Interviewer: The target is a lysozyme inhibitor LprI family protein from Xanthomonadaceae: MEANNRDAAVLRPDYQACIAASGGVTPVMQDCIEAEAEFQAGRLASVYAKLLALLSAGNRAALESEQSAWMREKDAACAWNADEEGQGQRLEGNECALQMTASRADTLEKRLQSP

The starting binder is an antibody Fv, numbered sequentially along each chain: VH: EVQLQQSGPELVQPGASVKISCKTSGYTFRIFMYHWVKQSHGKSLEWIGGIFLFTGATSYKQSFKDKATLTVDKSSSTAYMELNSLTSEDSAVYYCATISLDYWGQGTLVTVSA VL: DILLTQSPAILSVSPGERVSFSCRASQSIDNYLHWFQQRINGSPRLLIEYASTSASGIPSRFSGSGSGTDFTLTINSVESEDIADYYCQQNQEAPSTFGSGTKLEIK

Backbone model:
């Protein structure tokens, strides 16, 4: 069981069920990804706020810098170029962003548990 | 340029199973989903199912739920399709493709002989 | 399941001619219609996505049009390398389905 592994993001069972029902239809898979991304973004925002509230001023500034760098990394890694890439690359970019957001939330939750 | 390399042709007896591989190479952007498509001789294309590389999430066409099993190996960027309980109706070329069907493997011929 | 009817089954034209392929859906699929080319012994190749958007690297002689239930793929000046089967595919409603295909022959 690799629950709590840093490299494995755990998404909700609702995501798995949504993908299973998609029948290979891209707009449906986009909706599945969007719904889970909304949940994971909320989760990340919550844990980030909790961690900031617990940290000293210096450690808060370090976390804020870390988060800004992570956001830039996510945007660069998950980028999709409409002029040179097809619509499948858009779906892949959205899944990339979902995975990185969930993984970041996992990482920050672990830090909250081990102050 | 993304390339999908499939395993070679299979000649098998009825009742056997076969496992087809689809390895991604030349990838500059992470491939997150593979589709599998059946093409019987002289017939159109039929979607079998799909699998997400990272999570292993799957979707199957209903008629293939008891025939095909999709798996992935993330470390090698390889997708697999296992076909079980083969009959002559399963003789076909099987393709893997990327999520938008914009990159396709070369196809794997499966022949089920009496 | 959404049925895609392609007509005619075979098109036979001379090099340089304009040719059009028809695909009709059994219900509206808005613009979620894609076109593929398959040469003899080849893999399918995406030509047009979302009814009218050319895929990367597709020659400008290929274009797509239509929405709703009636869709057209057009080659404005056929070349010998265009000998192939052409398929439409809908991606609006599960399961995703393909048309029966149209074979292009060059005289």
């Amino acid at each position: 069981m690799e629950a709590n592994n840093r490299d494995a993001a755990v998404l909700r069972p609702d995501y798995q069920a949504c993908i299973a029902a998609s029948g290979g239809v891209t707009p449906v898979m986009q909706d599945c990804i969007e719904a889970e991304a909304e949940f994971q973004a909320g989760r990340l925002a919550s844990v980030y706020a909790k961690l900031l509230a617990l940290l000293s001023a210096g450690n808060r500034a370090a976390l804020e810098s870390e988060q800004s760098a992570w956001m830039r990394e996510k945007d660069a890694a998950c980028a999709w170029n409409a002029d040179e890439e097809g619509q499948g690359q858009r779906l892949e970019g959205n899944e990339c962003a979902l995975q990185m957001t969930a993984s970041r939330a996992d990482t920050l939750e672990k830090r909250l548990q081990s102050p | 340029e993304v390339q999908l390399q499939q395993s070679g042709p299979e000649l098998v007896q009825p009742g056997a199973s076969v496992k087809i591989s689809c390895k991604t190479s030349g990838y500059t952007f992470r491939i997150f989903m593979y589709h599998w498509v059946k093409q019987s001789h002289g017939k159109s294309l039929e979607w079998i199912g799909g699998i997400f590389l990272f999570t292993g999430a799957t979707s199957y066409k209903q008629s293939f739920k008891d025939k095909a099993t999709l798996t992935v190996d993330k470390s090698s960027s390889t997708a697999y399709m296992e076909l079980n309980s083969l009959t002559s109706e399963d003789s076909a070329v099987y393709y893997c493709a990327t999520i938008s069907l914009d990159y396709w493997g070369q196809g794997t011929l499966v022949t089920v002989s009496a | 399941d959404i049925l895609l009817t392609q007509s005619p089954a075979i098109l036979s034209v001379s090099p340089g001619e304009r040719v059009s392929f028809s695909c009709r859906a059994s219900q509206s699929i808005d613009n979620y219609l894609h076109w593929f080319q398959q040469r003899i012994n080849g893999s399918p190749r995406l030509l047009i996505e979302y009814a009218s958007t050319s895929a990367s690297g597709i020659p400008s002689r290929f274009s797509g049009s239509g929405s709703g239930t009636d869709f057209t793929l057009t080659i404005n000046s056929v070349e010998s390398e265009d000998i192939a089967d052409y398929y439409c595919q809908q991606n609006q409603e599960a399961p995703s389905t393909f048309g029966s295909g149209t074979k292009l022959e060059i005289k």

How does it sit?

Designer: Every structure and binding effect here is computed, not measured. Heavy-chain F32, M33, F52 and I99 cover a largely helical target surface that includes I19, M29, E92 and E95. Heavy-chain S59 and light-chain N91 and S96 hydrogen-bond to the target stretch from I19 to T26.

Interviewer: How does heavy-chain S59T + light-chain E49R rank against the start?

Designer: Far below it in the predictions. Heavy-chain S59, in CDR-H2, hydrogen-bonds to the backbone of target I19, A20 and G23, while light-chain framework E49 only grazes target G86 and Q87. Threonine's extra methyl may crowd that backbone, but the variant has no reliable placement to inspect.

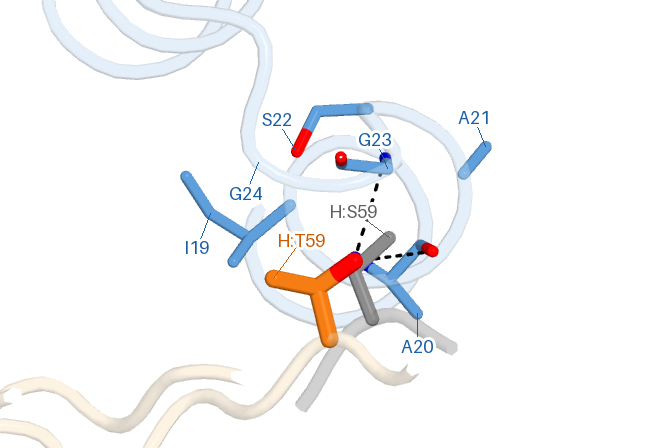
Heavy-chain S59T near target I19, A20 and G23, with the old side chain gray, the new one orange and target residues blue. Here and below, any dashes link polar atoms that lie close in one sampled model; only those that persist from model to model count as bonds in the text.

Interviewer: Would light-chain Y32K + N91A compromise the hold?

Designer: Yes, the predicted hold weakens. In CDR-L1, lysine still meets target P27 as tyrosine does. In CDR-L3, however, alanine cannot make asparagine's hydrogen bonds to the side chain and backbone of target T26, a plausible cost.

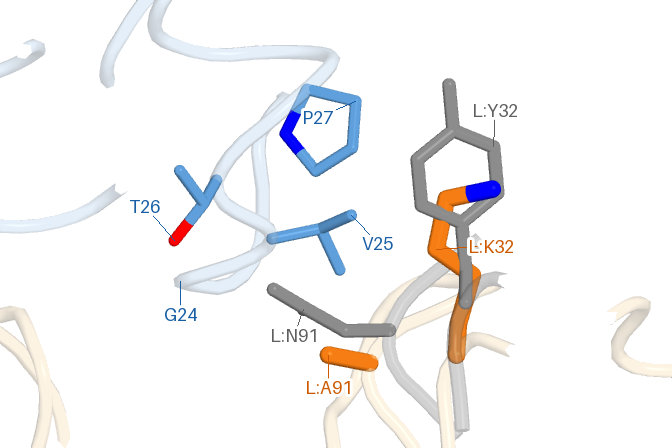
Light-chain N91A and Y32K beside target V25, T26 and P27.

Interviewer: Should we expect improvement from heavy-chain F29W + light-chain N91V?

Designer: No, expect a decline. The larger CDR-H1 ring trades target C78 for A77 and C96. Valine resembles asparagine in size, but it is nonpolar and forfeits the bonds to target T26.

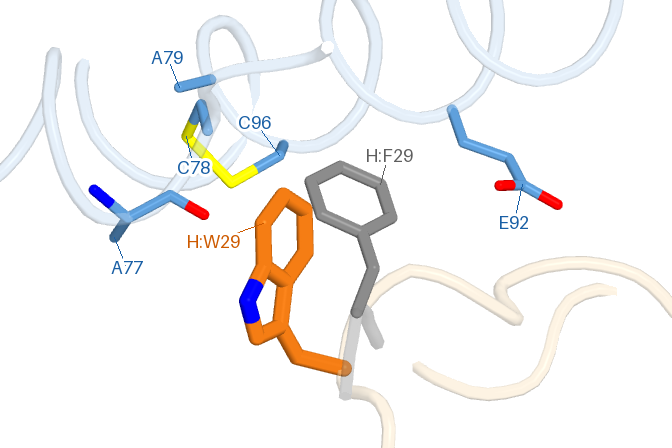
Heavy-chain F29W near target A77, C78 and C96, with the old binder laid onto the new pose.

Interviewer: Where does light-chain N91V + A94P rank?

Designer: Below the running best, as modelled. Proline in CDR-L3 rests against target S22, V25 and V28, where alanine meets G23. That broader contact apparently cannot offset valine's missing bonds to target T26.

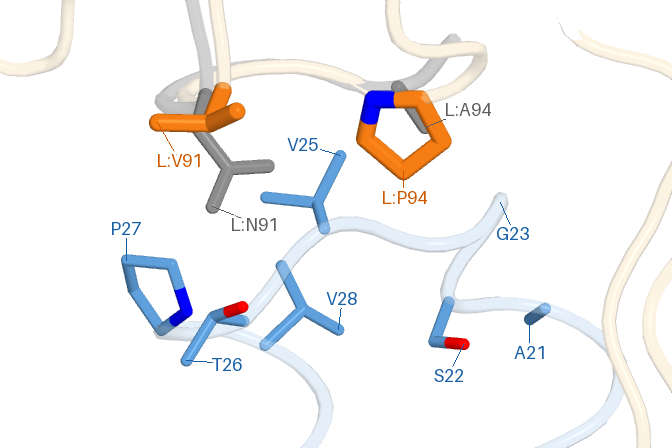
Light-chain A94P and N91V beside target S22, V25, T26 and V28.

Interviewer: Would heavy-chain S59G + light-chain N91S loosen the grip?

Designer: Probably, yes, and no dependable pose emerges. Glycine removes the hydroxyl that bonds to the target backbone around A20. Serine at light-chain 91 is polar but may be too short to engage target T26 as asparagine does.

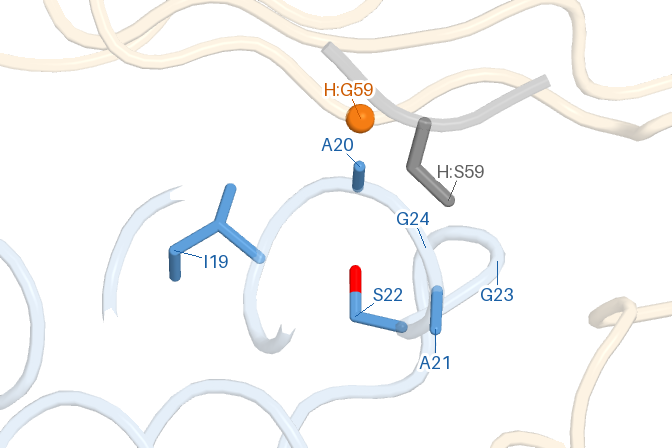
Heavy-chain S59G near target I19, A20 and G23.

Interviewer: Does heavy-chain F32D + light-chain N91V improve the binder?

Designer: No, a decline is predicted. The CDR-H1 phenylalanine lies against target E92, E95 and C96, whereas aspartate puts a negative charge near E92, which probably repels it. The bonds to target T26 also disappear, as does the backbone bond between light-chain S96 and target G23.

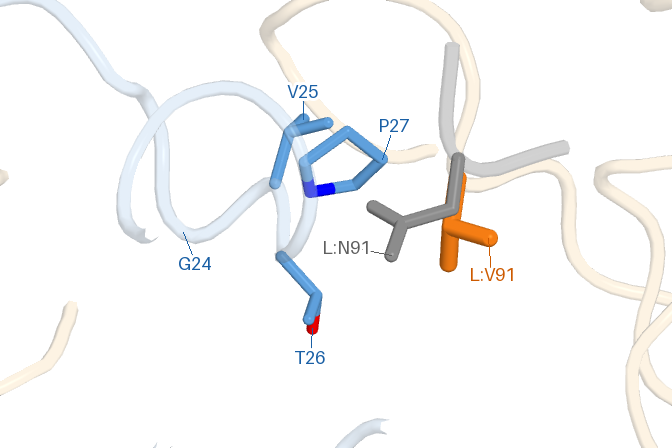
Light-chain N91V beside target V25, T26 and P27.

Interviewer: How should heavy-chain T28K + M33L be ranked?

Designer: Above the start in the predictions, so it becomes the running best. Both mutations are in CDR-H1. Leucine keeps methionine's contact with target M29, and its backbone gains a hydrogen bond to target E92, perhaps because the loop settles differently. Neither residue at heavy-chain 28 makes a steady contact here, but the pair shares the credit.

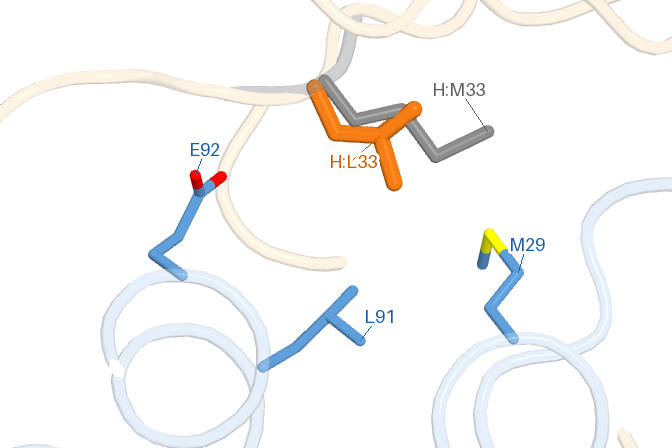
Heavy-chain M33L beside target M29, L91 and E92.

Interviewer: Would heavy-chain S59I + S100A compromise the hold?

Designer: Yes, severely, according to the model. Isoleucine leans on target G23 but cannot replace serine's backbone hydrogen bonds, and neighbouring heavy-chain A57 loses target I19. Heavy-chain 100, in CDR-H3, only skims the target either way, so the lost hydroxyl at 59 is the likelier cause.

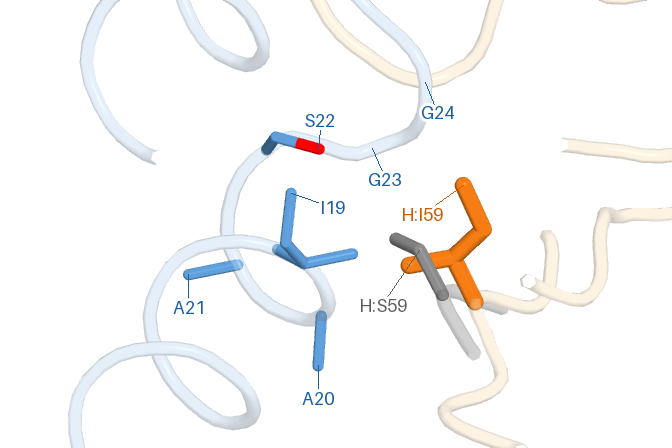
Heavy-chain S59I near target I19, A20 and G23.

Interviewer: Should heavy-chain F52I + light-chain A94I help?

Designer: No, expect a steep decline. The CDR-H2 ring spans target I19, M29 and E95, a surface isoleucine may be too small to cover. The added bulk at light-chain 94, close to target S22 and G23, could also interfere. With the pose uncertain, both ideas are tentative.

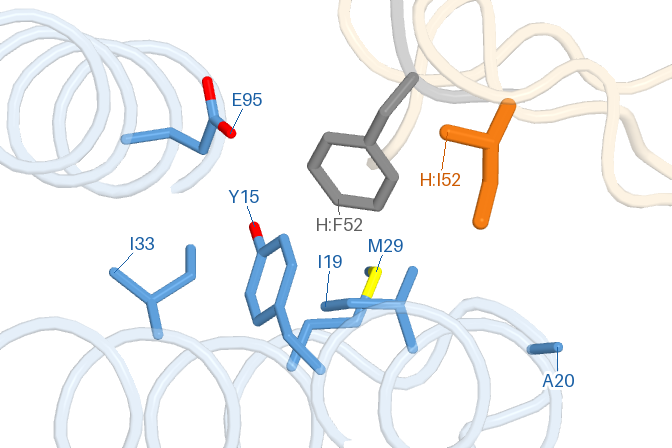
Heavy-chain F52I among target I19, M29 and E95.

Interviewer: Where does heavy-chain F54W + light-chain Y32I fall?

Designer: Below the running best, by prediction. Tryptophan in CDR-H2 keeps target Q99 and adds A8. Isoleucine, though, hardly reaches target P27, and light-chain N91 loses its bond to the target T26 backbone. Tyrosine's flat ring may support that corner better.

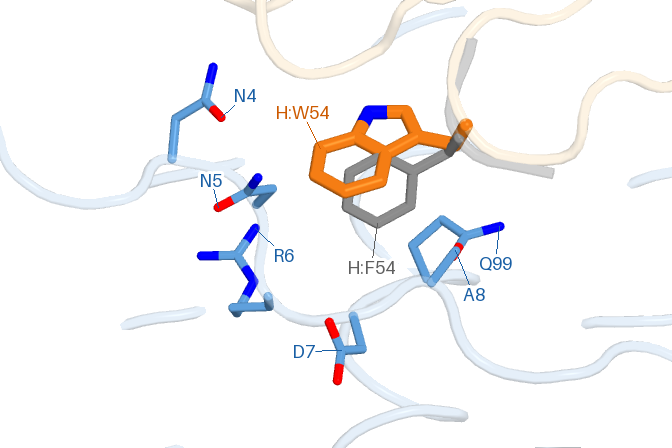
Heavy-chain F54W near target A8 and Q99.

Interviewer: Would heavy-chain D102L + light-chain N91T weaken the hold?

Designer: Yes, a large loss is predicted, with no trustworthy pose. The CDR-H3 aspartate only brushes target Q89 in the running best, and leucine would put a greasy group by that polar residue. Threonine probably cannot reproduce asparagine's bonds to target T26.

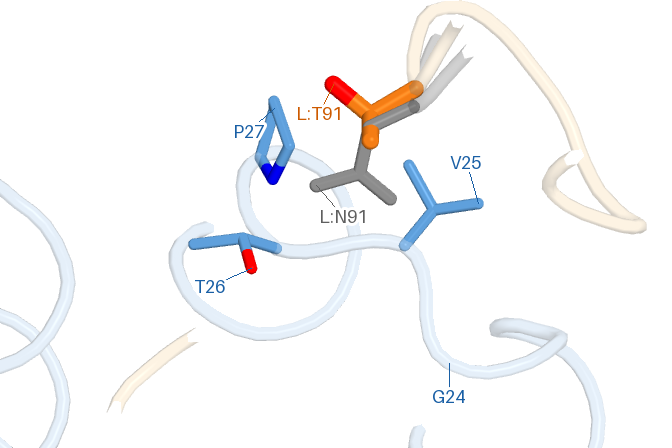
Light-chain N91T beside target V25, T26 and P27.

Interviewer: Can we expect a gain from heavy-chain A57F + light-chain E93S?

Designer: Yes, improvement is expected, and both mutations carry forward. Alanine in CDR-H2 touches target I19, while phenylalanine extends to L11, Y15 and Q16, plausibly burying more surface. Light-chain 93, in CDR-L3, just grazes target V25 either way, though removing its charge may contribute.

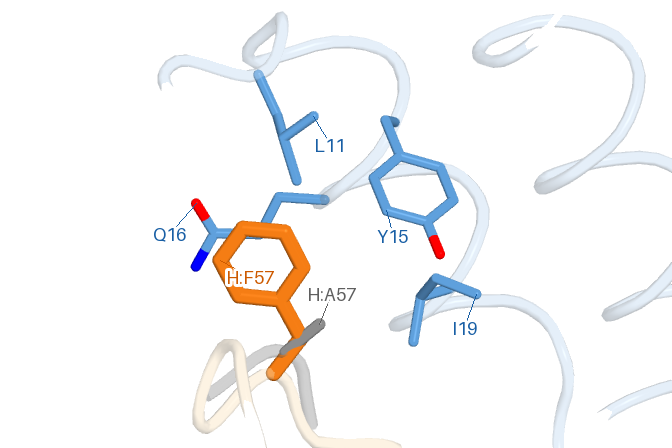
Heavy-chain A57F beside target L11, Y15, Q16 and I19.

Interviewer: How does heavy-chain L53M + light-chain A94P rank?

Designer: Higher in the predictions, making it the new running best. Heavy-chain 53, in CDR-H2, has no steady contact before or after. Proline turns alanine's glancing touch into packing against target S22, V25 and V28, and may stiffen its loop. Unlike in the earlier proline trial, light-chain N91 is intact, which suggests valine was the liability there.

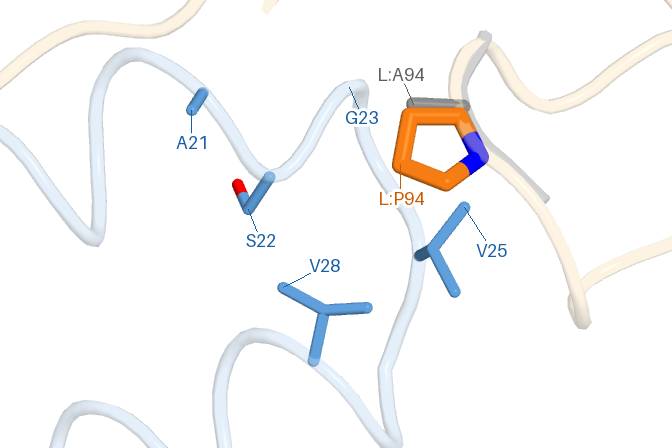
Light-chain A94P beside target S22, V25 and V28.

Interviewer: Would heavy-chain K28Y + D102S compromise the hold?

Designer: Unlikely; it probably stays about the same, and neither mutation is kept. In the running best, the lysine bonds to the backbone of target A79 and the aspartate to target Q89. Tyrosine merely brushes target E85, and serine makes no lasting contact. Those bonds may be dispensable, or small packing shifts may compensate.

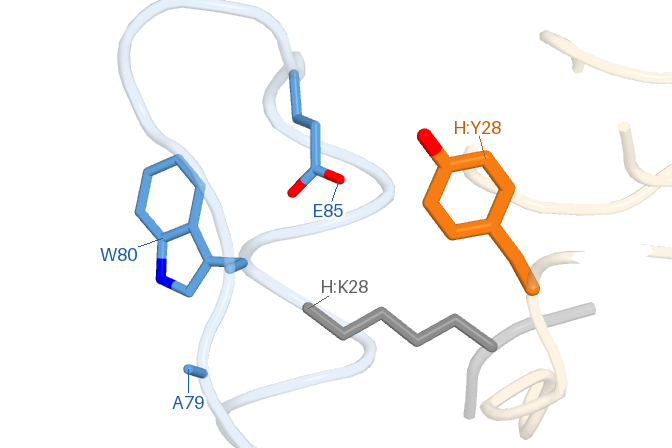
Heavy-chain K28Y near target A79, W80 and E85.

Interviewer: Should heavy-chain K28M + F57I improve things?

Designer: No, expect a decline. Methionine loses the bond to target A79, while isoleucine keeps target Y15 and Q16 and adds I19. Since the previous trial tolerates losing that bond, the missing ring may matter more, though the contacts do not show why.

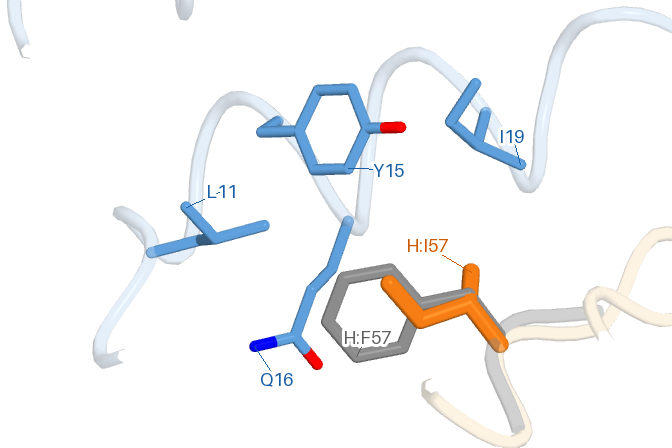
Heavy-chain F57I beside target Y15, Q16 and I19.

Interviewer: Where does heavy-chain F57W + light-chain Y32F rank?

Designer: Far below the running best, as computed. Tryptophan keeps target Y15 and Q16 and adds L11 and I19, while phenylalanine still lies on target P27. These contacts leave the drop unexplained, and touching more residues evidently does not guarantee a better fit.

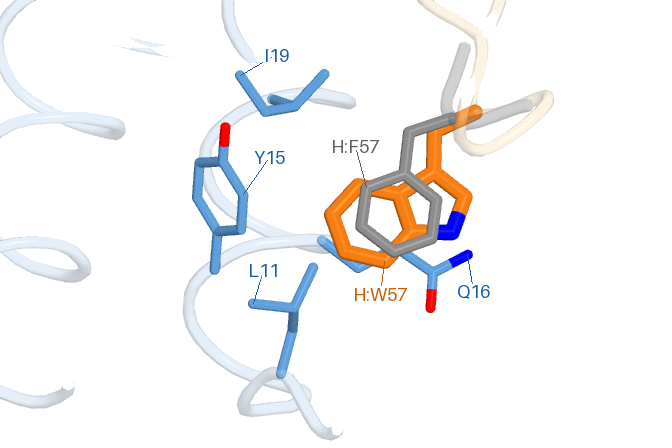
Heavy-chain F57W beside target L11, Y15, Q16 and I19.

Interviewer: Would light-chain N91A + P94A loosen the grip?

Designer: Yes, the model expects so. The first alanine drops the hydrogen bonds to target T26, and the second gives up proline's snug contact with target S22, V25 and V28. Both losses probably leave CDR-L3 less well seated.

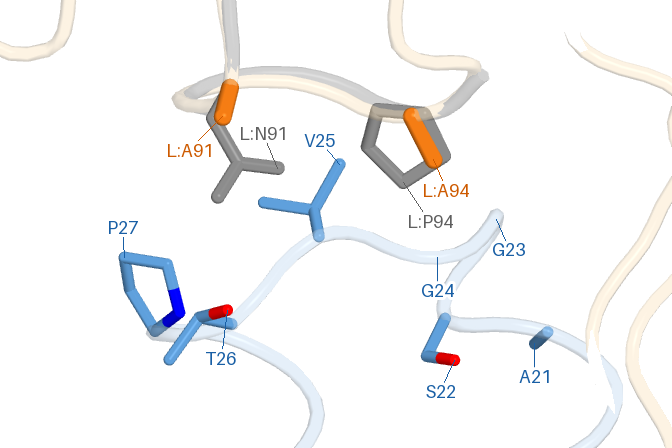
Light-chain P94A and N91A beside target S22, V25 and T26.

Interviewer: Should we expect improvement from heavy-chain T55M + light-chain Y50R?

Designer: No, a decline is predicted. Methionine in CDR-H2 settles against target L11 and Q99, which threonine only skims. In CDR-L2, however, flexible arginine scarcely meets target Q87, where tyrosine's ring rests. That loss may outweigh the added packing.

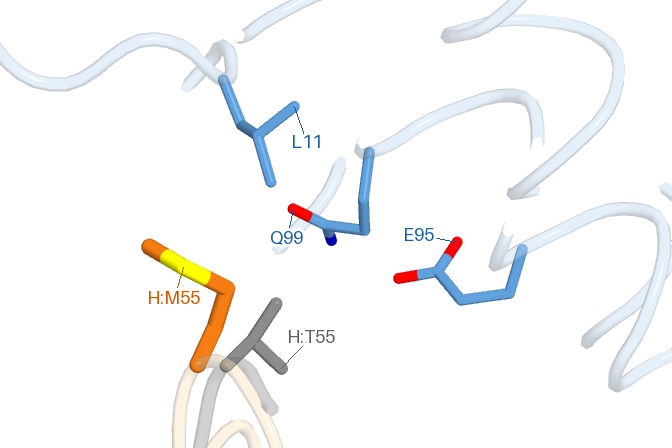
Heavy-chain T55M near target L11, E95 and Q99.

Interviewer: Which design is best overall?

Designer: The one with heavy-chain T28K + M33L + L53M + A57F and light-chain E93S + A94P. It is predicted to bind far better than the start, with a confidently modelled interface: VH: EVQLQQSGPELVQPGASVKISCKTSGYKFRIFLYHWVKQSHGKSLEWIGGIFMFTGFTSYKQSFKDKATLTVDKSSSTAYMELNSLTSEDSAVYYCATISLDYWGQGTLVTVSA VL: DILLTQSPAILSVSPGERVSFSCRASQSIDNYLHWFQQRINGSPRLLIEYASTSASGIPSRFSGSGSGTDFTLTINSVESEDIADYYCQQNQSPPSTFGSGTKLEIK

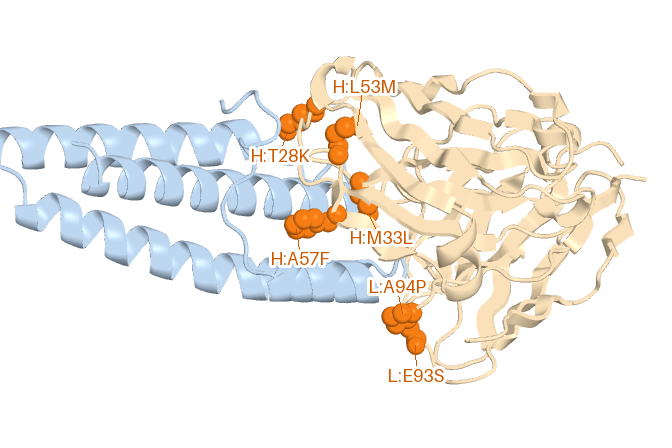
The whole final complex, with the target pale blue, the binder pale orange and side chains that differ from the start as orange spheres.

Interviewer: What does this target want from a binder?

Designer: Mutations come in pairs here, so single positions are judged by inference. The predictions favor two polar anchors: heavy-chain S59 against the backbone of target A20 and G23, and light-chain N91 against target T26. Every variant replacing either ranks lower.

Around them, the predictions favor fitted nonpolar contact. That means heavy-chain L33, F52 and I99 around target M29, heavy-chain F57 on target Y15 and Q16, and light-chain P94 by target V25 and V28. They also favor keeping the light-chain tyrosines at 32 and 50, on target P27 and Q87. Heavy-chain 28 and 102 look more forgiving.

They argue against placing an acid at heavy-chain 32 beside target E92, trading heavy-chain phenylalanines for isoleucine, or enlarging them to tryptophan simply to touch more of the target.